The starting design is a 63-residue minibinder aimed at the protein component of ribonuclease P from Cytophagales.

Target sequence: MKKTFKKAERLHKKKLIEELFSKGSYFYLPPFKVYYSVSSEVETNQMLVSVPKKIFKKAVERNKLKRRTREAYRNHKHLLLNNNKFLIGYIYTAKKLVTYDPIERAVLSSIQKLVRESINE

Starting binder: MTRKEIIEELIKEVEERYKRRGEPFKLNGELAGMDVNEPENFERVYFALEMILEVLEEEEAEQ

Predicted complex (target, then binder):
């Protein structure tokens, strides 16, 4: 299975990011707060991760957390076999650097929750 | 002023308006009408702007 994170899967358009936060719902799955919305304007699920600069002032630390989160998403995104496409924003809310395992568990759980949301709608 | 610098200044202004208990602060686009004096709206606007900044930083690094 090809586990890539393509440009079409990156949430990068300003309008869509603004839509996610103005209209989206959220849930907590430590170490993240996860925002999501359904969009009819995209053909694939799109994801972005943010690590607050106010807490993690070193770019090396922020990039490490972002890479771990993207890797976890890349490995589990195939479970999102939904007709409705999501915009997904992962906000890192923990105050400390966590290892890959809790990040992967949270990302997997978020995907499973989104799958349940897509079935019920 | 670069697009990154514009977003960075907006983040500072949103934070300052929230701290000062709010003279009106006008946002554009999909964020328009969100009252940043309300804590949940402040948080949503802050996250949106931070994520836009992330995108601009990534685009710059790819060039």

The binder lays its second helix across the target. In the middle, binder Arg44, Phe47, Ala48 and Met51 gather around target Phe21. Farther along, binder Glu54, Glu57, Glu58 and Glu62 form salt bridges with a basic patch made of target Arg10, Lys53, Lys66 and Arg70. A binder loop carrying Glu30, Leu31 and Met34 rests against target Glu18 and Ser22.

Each candidate mutates the current lead, meaning the best binder so far, and is compared with it. Every structure here, and every gain, loss or tie, is a computational estimate rather than a measurement.

Q: What is the expected effect of Arg44 to Lys together with Glu54 to Lys?

A: Binding is expected to diminish sharply. Arg44 hydrogen bonds to the backbone of target Phe21 and Gly24, while Glu54 pairs with target Lys66. The mutant cannot be placed reliably, so its contacts are unknown. Losing arginine's branched hydrogen-bonding head and reversing a charge beside a lysine could both contribute.

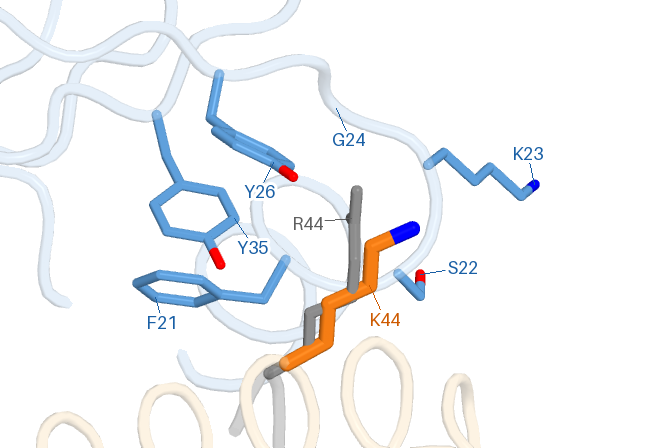
Arg44 to Lys, with the old side chain in gray, the new one in orange, and target residues including Phe21, Gly24 and Tyr35 in blue. In every panel, a dashed line is a polar contact in that particular model; the text counts only contacts that most of the models share.

Q: Glu54 to Asp plus Glu58 to Arg: good idea or bad idea?

A: Neither, really. Predicted binding holds steady, and the starting design stays. Asp54 keeps the salt bridge to target Lys66 and adds a hydrogen bond to target Ser50. Arg58 puts a positive charge near target Arg10 and Arg70, where glutamate made salt bridges. That looks costly, and the contacts don't readily explain the tie.

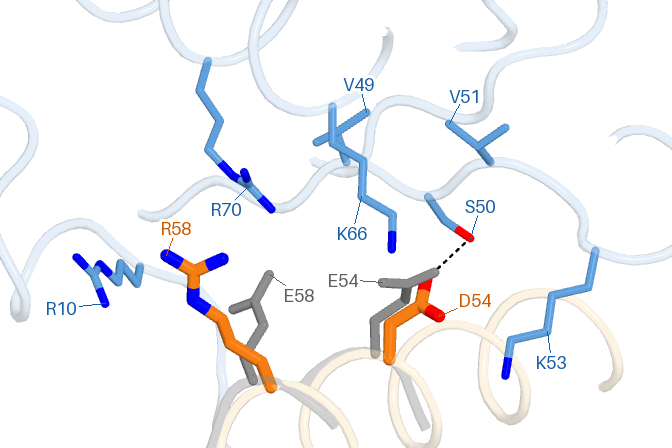
Glu54 to Asp and Glu58 to Arg, with target Arg10, Ser50, Lys66 and Arg70.

Q: What would Leu31 to Asn and Glu62 to Tyr do to binding, if anything?

A: Probably weaken it, according to the prediction. Leu31 leans on target Glu18, whereas the polar Asn31 finds no lasting partner, and neighboring binder Glu30 loses its backbone hydrogen bond to that glutamate. Tyr62 only grazes target Arg10, giving up a salt bridge. Either mutation could be responsible.

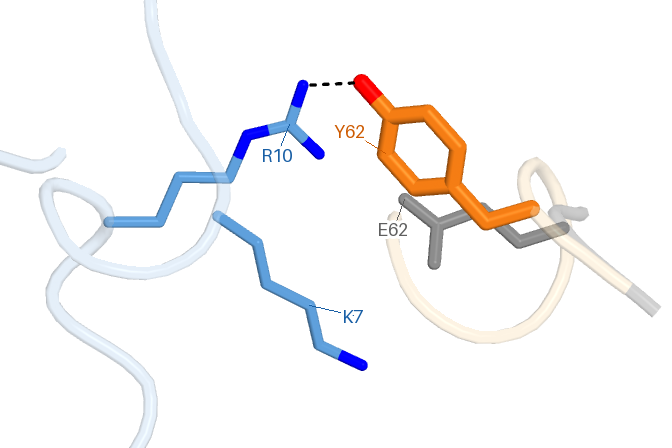
Glu62 to Tyr, with target Lys7 and Arg10.

Q: Does Met51 to Ser strengthen the binder's hold?

A: Yes, predicted binding strengthens, and this becomes the current lead. Methionine touches target Phe21, Leu48, Ser50, Gly89 and Ile91, while serine keeps only Leu48. However, binder Glu54 gains hydrogen bonds to target Ser50 and the backbone of Val51, and binder Glu58 trades target Arg10 for Lys66. The smaller side chain may let the helix settle where its polar neighbors pair better.

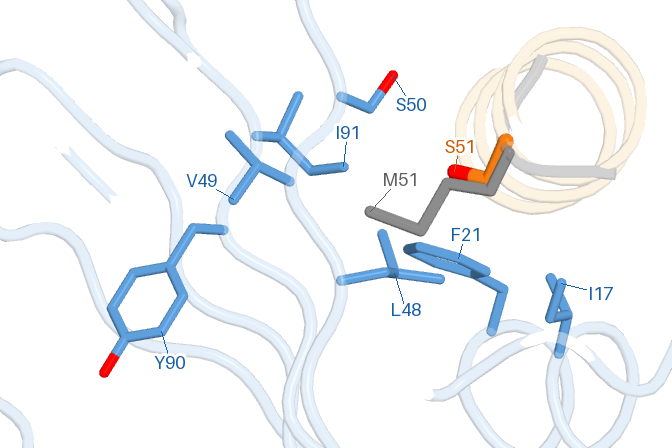
Met51 to Ser, with target Phe21, Leu48, Ser50 and Ile91.

Q: What effect should we expect from Ala48 to Gly with Glu62 to Met?

A: They are expected to diminish binding. The Ala48 methyl group sits against target Phe21, which glycine hardly reaches, and glycine also tends to destabilize helices. Uncharged Met62 loses the salt bridge to target Arg10 and finds no regular replacement.

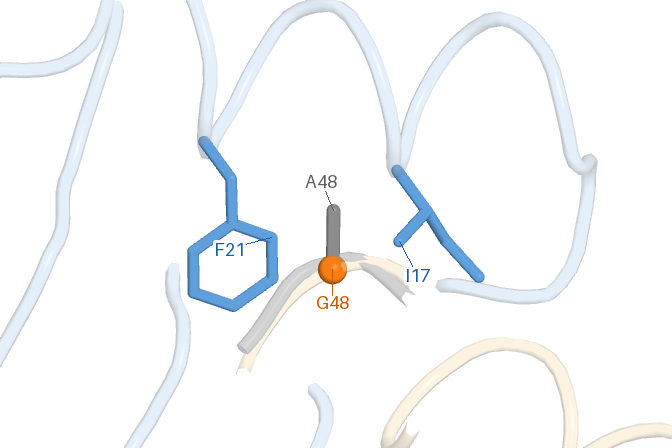
Ala48 to Gly, with target Ile17 and Phe21.

Q: Glu43 to Tyr and Glu54 to Ser: a good move or a bad one?

A: A bad one, as modelled binding drops. Tyr43 gives up a salt bridge to target Lys33 and a hydrogen bond to target Tyr35, although binder Glu40 picks up both. Ser54 hydrogen bonds to target Lys66 but loses the charge pairing and the links to target Ser50 and Val51. That uncompensated loss may matter more, though the pair can't be separated here.

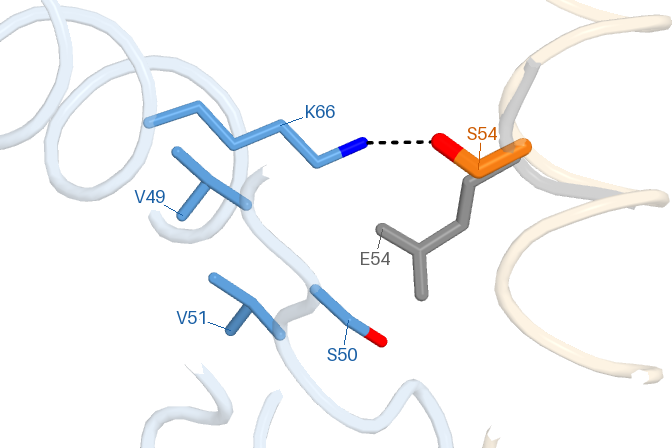
Glu54 to Ser, with target Ser50, Val51 and Lys66.

Q: How might Met34 to Phe and Tyr46 to Val change binding, if at all?

A: The prediction is that they weaken it. Phe34 touches target Ser22 just as methionine does, so the ring brings no new partner. Tyr46 lies against target Lys54, a contact the shorter valine doesn't maintain. Valine's modest taste for helices may add to the cost.

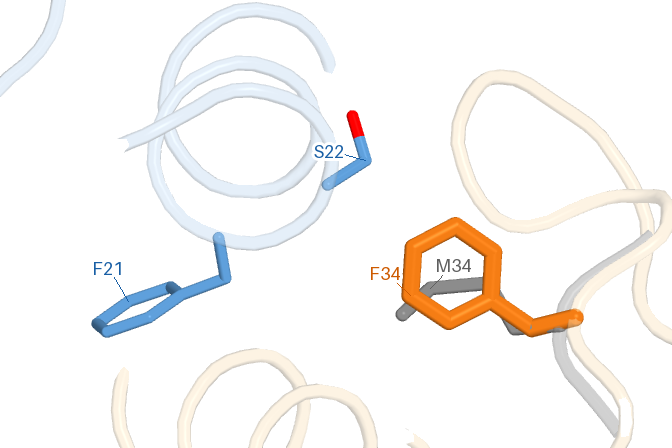
Met34 to Phe, with target Phe21 and Ser22.

Q: Do Glu40 to Tyr and Ala48 to Phe tighten the grip?

A: No, predicted binding gets much weaker. Position 40 goes from brushing target Tyr26 to having no stable contact. Phe48 reaches target Lys14, Ile17 and Glu18 as well as Phe21, but binder Glu30 loses its hold on target Glu18 and Lys23. A plausible reading is that the large ring crowds the loop out of place.

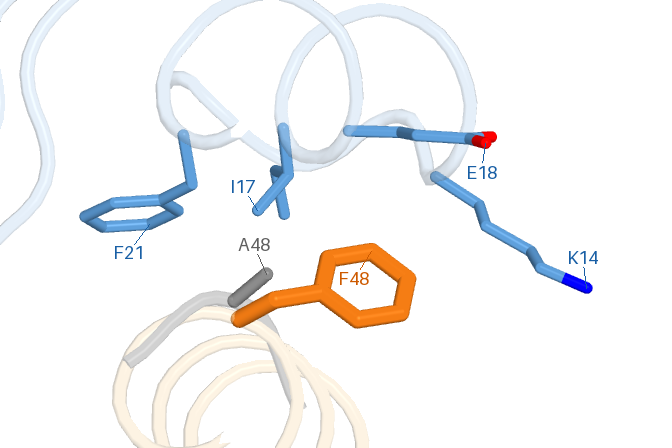
Ala48 to Phe, with target Lys14, Ile17, Glu18 and Phe21.

Q: What is the expected effect of Leu31 to Phe plus Phe47 to Met?

A: Binding is expected to diminish. Phe31 extends from target Glu18 to Phe21 and Ser22, while Met47 keeps target Phe21 and Ile91 but loses Tyr35. Hydrogen bonds from binder Glu30 and Glu43 also go, as does the contact made by binder Tyr46. A ring at 47 may suit this aromatic surface better than a flexible chain.

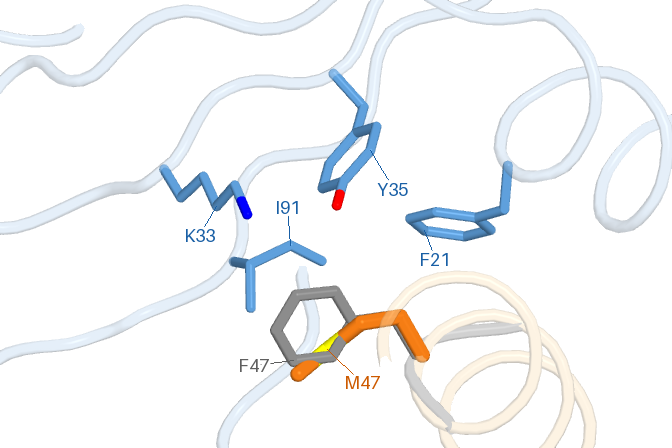
Phe47 to Met, with target Phe21, Tyr35 and Ile91.

Q: Arg44 to Thr on its own: good idea or bad?

A: Bad idea; computed affinity falls. Threonine still touches target Phe21 and hydrogen bonds to target Tyr35, a bond that binder Glu43 now loses. Arginine's bonds to the backbone of target Phe21 and Gly24 disappear, probably because threonine is too short. New contacts from binder Glu40 and Ser51 don't make up the difference.

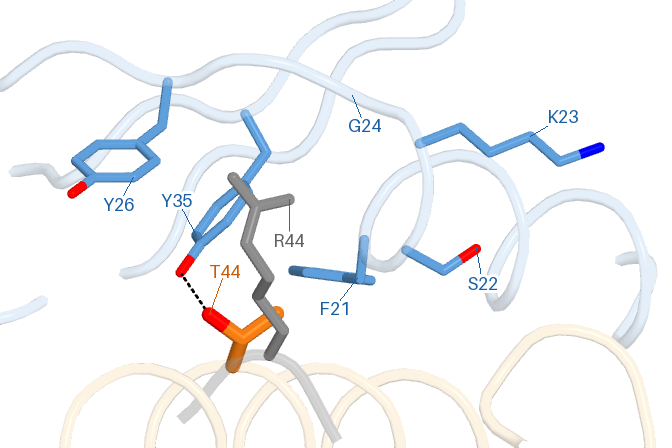
Arg44 to Thr, with target Phe21, Gly24 and Tyr35.

Q: What would you expect from Asn28 to Lys with Met34 to Ile?

A: Weaker binding, going by the prediction. Position 28 only skims target Glu18 before and after, and Ile34 takes over methionine's contact with target Ser22. Binder Ile52 even gains a contact with target Glu18. Nothing in these contacts accounts for the decline.

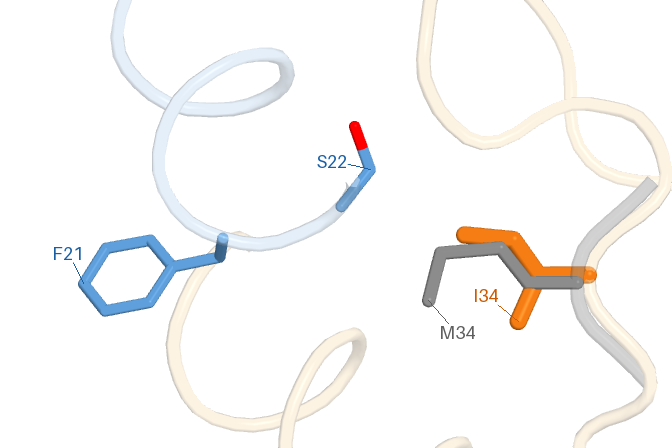
Met34 to Ile, with target Phe21 and Ser22.

Q: Do Glu54 to Asp and Glu58 to Asp strengthen the hold?

A: No, predicted binding stays roughly where it was, and the current lead keeps its glutamates. Asp54 preserves the bonds to target Ser50, Val51 and Lys66, and Asp58 still pairs with target Lys66 and Arg70. Those long, flexible basic side chains can presumably accommodate a shorter acid.

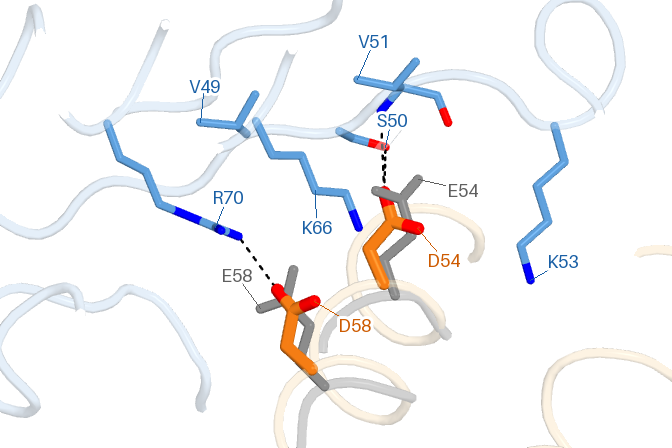
Glu54 to Asp and Glu58 to Asp, with target Ser50, Val51, Lys66 and Arg70.

Q: What is the forecast for Met34 to Ser and Glu62 to Gln?

A: They are expected to reduce binding. Ser34 no longer rests on target Ser22, and neutral Gln62 lets go of target Arg10. Binder Glu30 also shifts, trading a salt bridge with target Lys23 for one with Lys14, and a backbone bond to target Glu18 for a close approach of like charges.

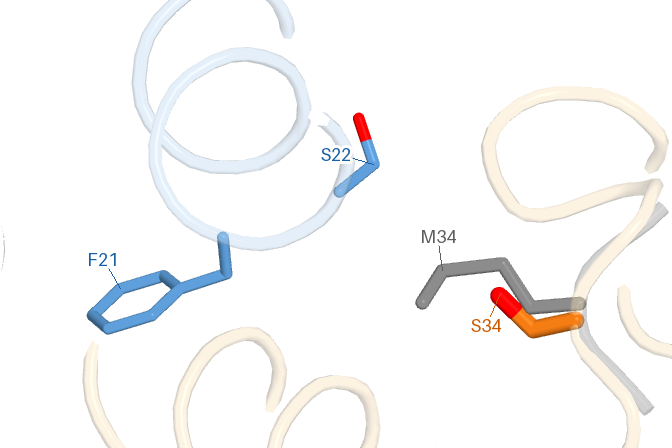
Met34 to Ser, with target Phe21 and Ser22.

Q: Glu30 to Ser and Glu50 to Leu: good idea or bad idea?

A: Good idea. Predicted affinity rises greatly, and both mutations join Ser51 in the current lead. Glu50 hardly engages the target, whereas Leu50 makes a nonpolar contact with target Pro52. Ser30 replaces glutamate's spread of contacts, from target Lys15 to Lys23, with a hydrogen bond to target Ser22.

The loop also engages differently: binder Phe25 meets target Lys14, and binder Lys26 and Asn28 make backbone hydrogen bonds to target Lys14 and Glu18, respectively. Binder Tyr46 leaves target Lys54. The reseated loop may explain much of the gain, but neither mutation can be credited alone.

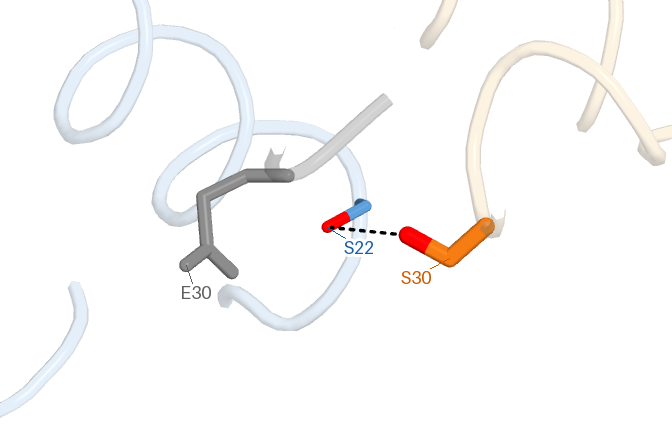
Glu30 to Ser beside target Ser22, with the old binder laid onto the new pose.

Q: What would Leu31 to Lys do to binding, if anything?

A: It is predicted to weaken it greatly. Leu31 nestles against target Glu18 and Ser22. Lysine might seem a natural partner for that glutamate, yet it makes no persistent contact, and the newly gained contacts of binder Phe25, Lys26 and Asn28 vanish. Leucine's nonpolar bulk seems to help seat the loop.

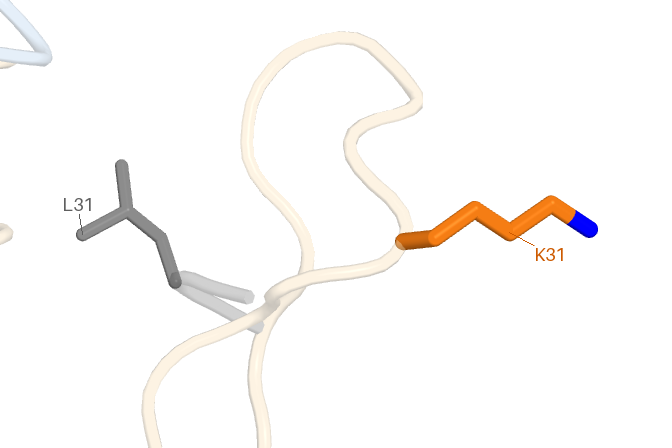
Leu31 to Lys, with the old binder overlaid on the new pose and no target residue near enough to draw.

Q: Does Glu58 to Lys strengthen how the binder holds on?

A: No, modelled binding gets far weaker. The salt bridges to target Lys66 and Arg70 give way to a positive charge near target Arg10, and the same loop contacts are lost. Repulsion is probably only part of the story, since arginine here was tolerated alongside Asp54 in the starting design. The current lead may have more to lose through its loop.

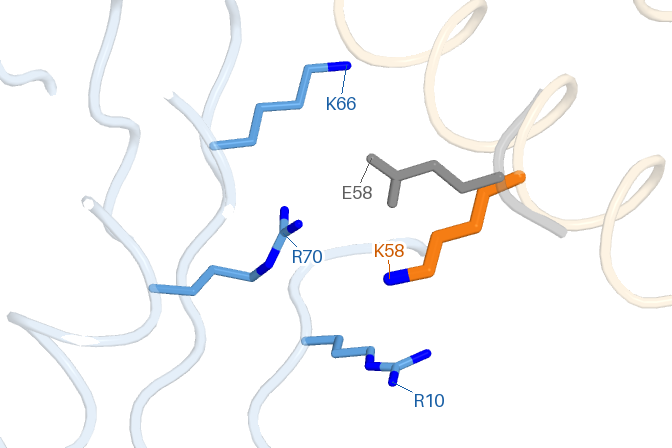
Glu58 to Lys, with target Arg10, Lys66 and Arg70.

Q: What is the expected effect of Lys26 to Phe?

A: Binding is expected to fall steeply. Lys26 makes a backbone hydrogen bond to target Lys14, while Phe26 has no dependable contact. Binder Phe25 and Asn28 lose their partners too. Phenylalanine has the same backbone atoms, so the side chain probably acts by changing the loop's shape.

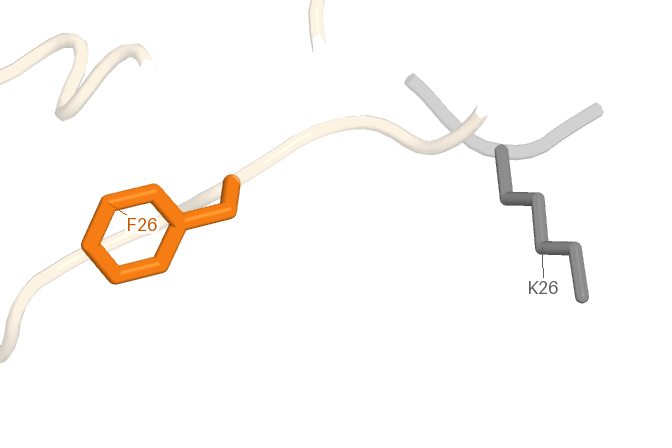
Lys26 to Phe, with the old binder superimposed on the new pose and no target residue within drawing range.

Q: Arg44 to Gln: a good move or a bad one?

A: A bad one, with a large drop in predicted binding. Glutamine stays against target Tyr35 but loses the contact with target Phe21 and the backbone bonds to Phe21 and Gly24. Binder Phe25, Lys26 and Asn28 again lose contacts, though binder Ser30 gains some. Together with the threonine result, this suggests the site favors arginine's reach and hydrogen-bonding head.

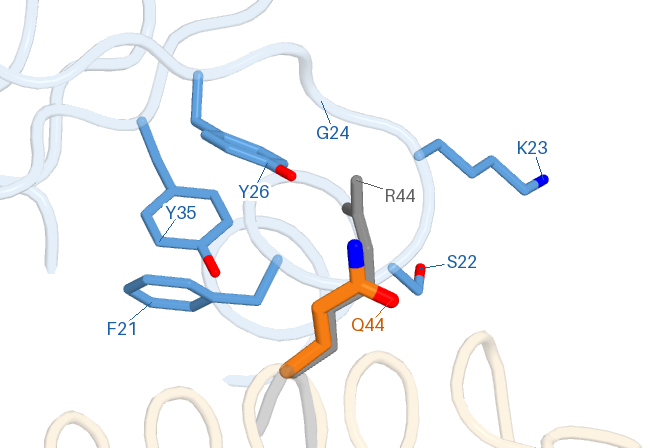
Arg44 to Gln, with target Phe21, Gly24 and Tyr35.

Q: What would Asn28 to Ser and Ser30 to Pro do to binding, if anything?

A: They are predicted to strengthen it, and both are kept. Ser28 retains the backbone hydrogen bond to target Glu18 and adds side-chain bonds to target Lys14 and Glu18. Pro30 exchanges a hydrogen bond with target Ser22 for a packing contact. Proline may stiffen the loop while serine ties it down, although their shares are unknown.

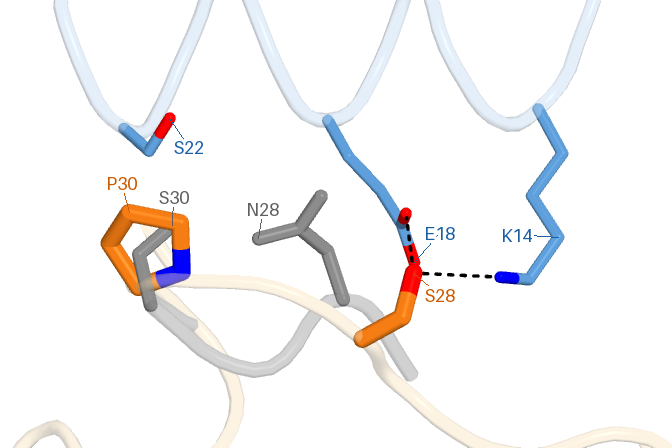
Asn28 to Ser and Ser30 to Pro, with target Lys14, Glu18 and Ser22.

That candidate is the best overall, with a confidently modelled interface and far better predicted binding than the start. It carries Asn28 to Ser, Glu30 to Pro, Glu50 to Leu and Met51 to Ser.

Final binder: MTRKEIIEELIKEVEERYKRRGEPFKLSGPLAGMDVNEPENFERVYFALLSILEVLEEEEAEQ

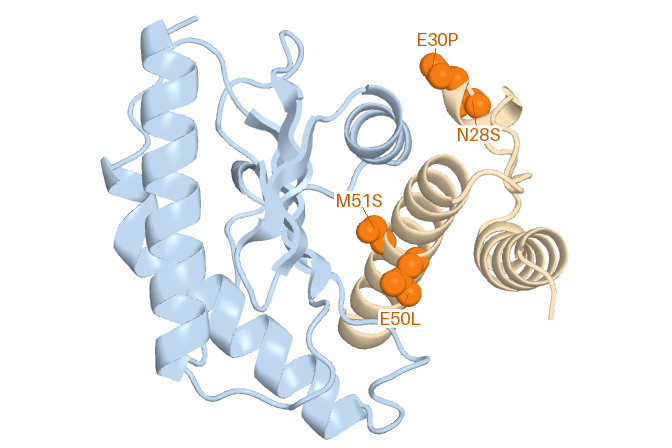
The whole final complex, with the target in pale blue, the binder in pale orange, and side chains that differ from the start as orange spheres.

So what does this target want? Around target Phe21 and Tyr35, the predictions favor arginine at binder position 44 to reach the target's backbone. With less direct evidence, they also favor an acid at 43, an aromatic ring at 47 and alanine at 48. Small, polar serine does better than methionine at 51, and nonpolar leucine at 50, beside target Pro52, is part of the largest gain.

Facing target Arg10, Lys66 and Arg70, the predictions favor acids at binder positions 54, 58 and 62, with aspartate about as good as glutamate at the first two. Every candidate that removes Glu62 fares worse, though always alongside another mutation. Along target Lys14, Glu18 and Ser22, the favored binder loop has Phe25, Lys26, a small hydrogen-bonding Ser28, a rigid Pro30, and nonpolar Leu31 and Met34.

The predictions argue against replacing binder Arg44, and against lysine at 31 or 58 or a bulky ring at 26. Paired mutations also caution against lysine at 54 and phenylalanine at 48. A side chain that touches more of the target can still come with weaker predicted binding, so judge each mutation by what happens to the rest of the interface as well.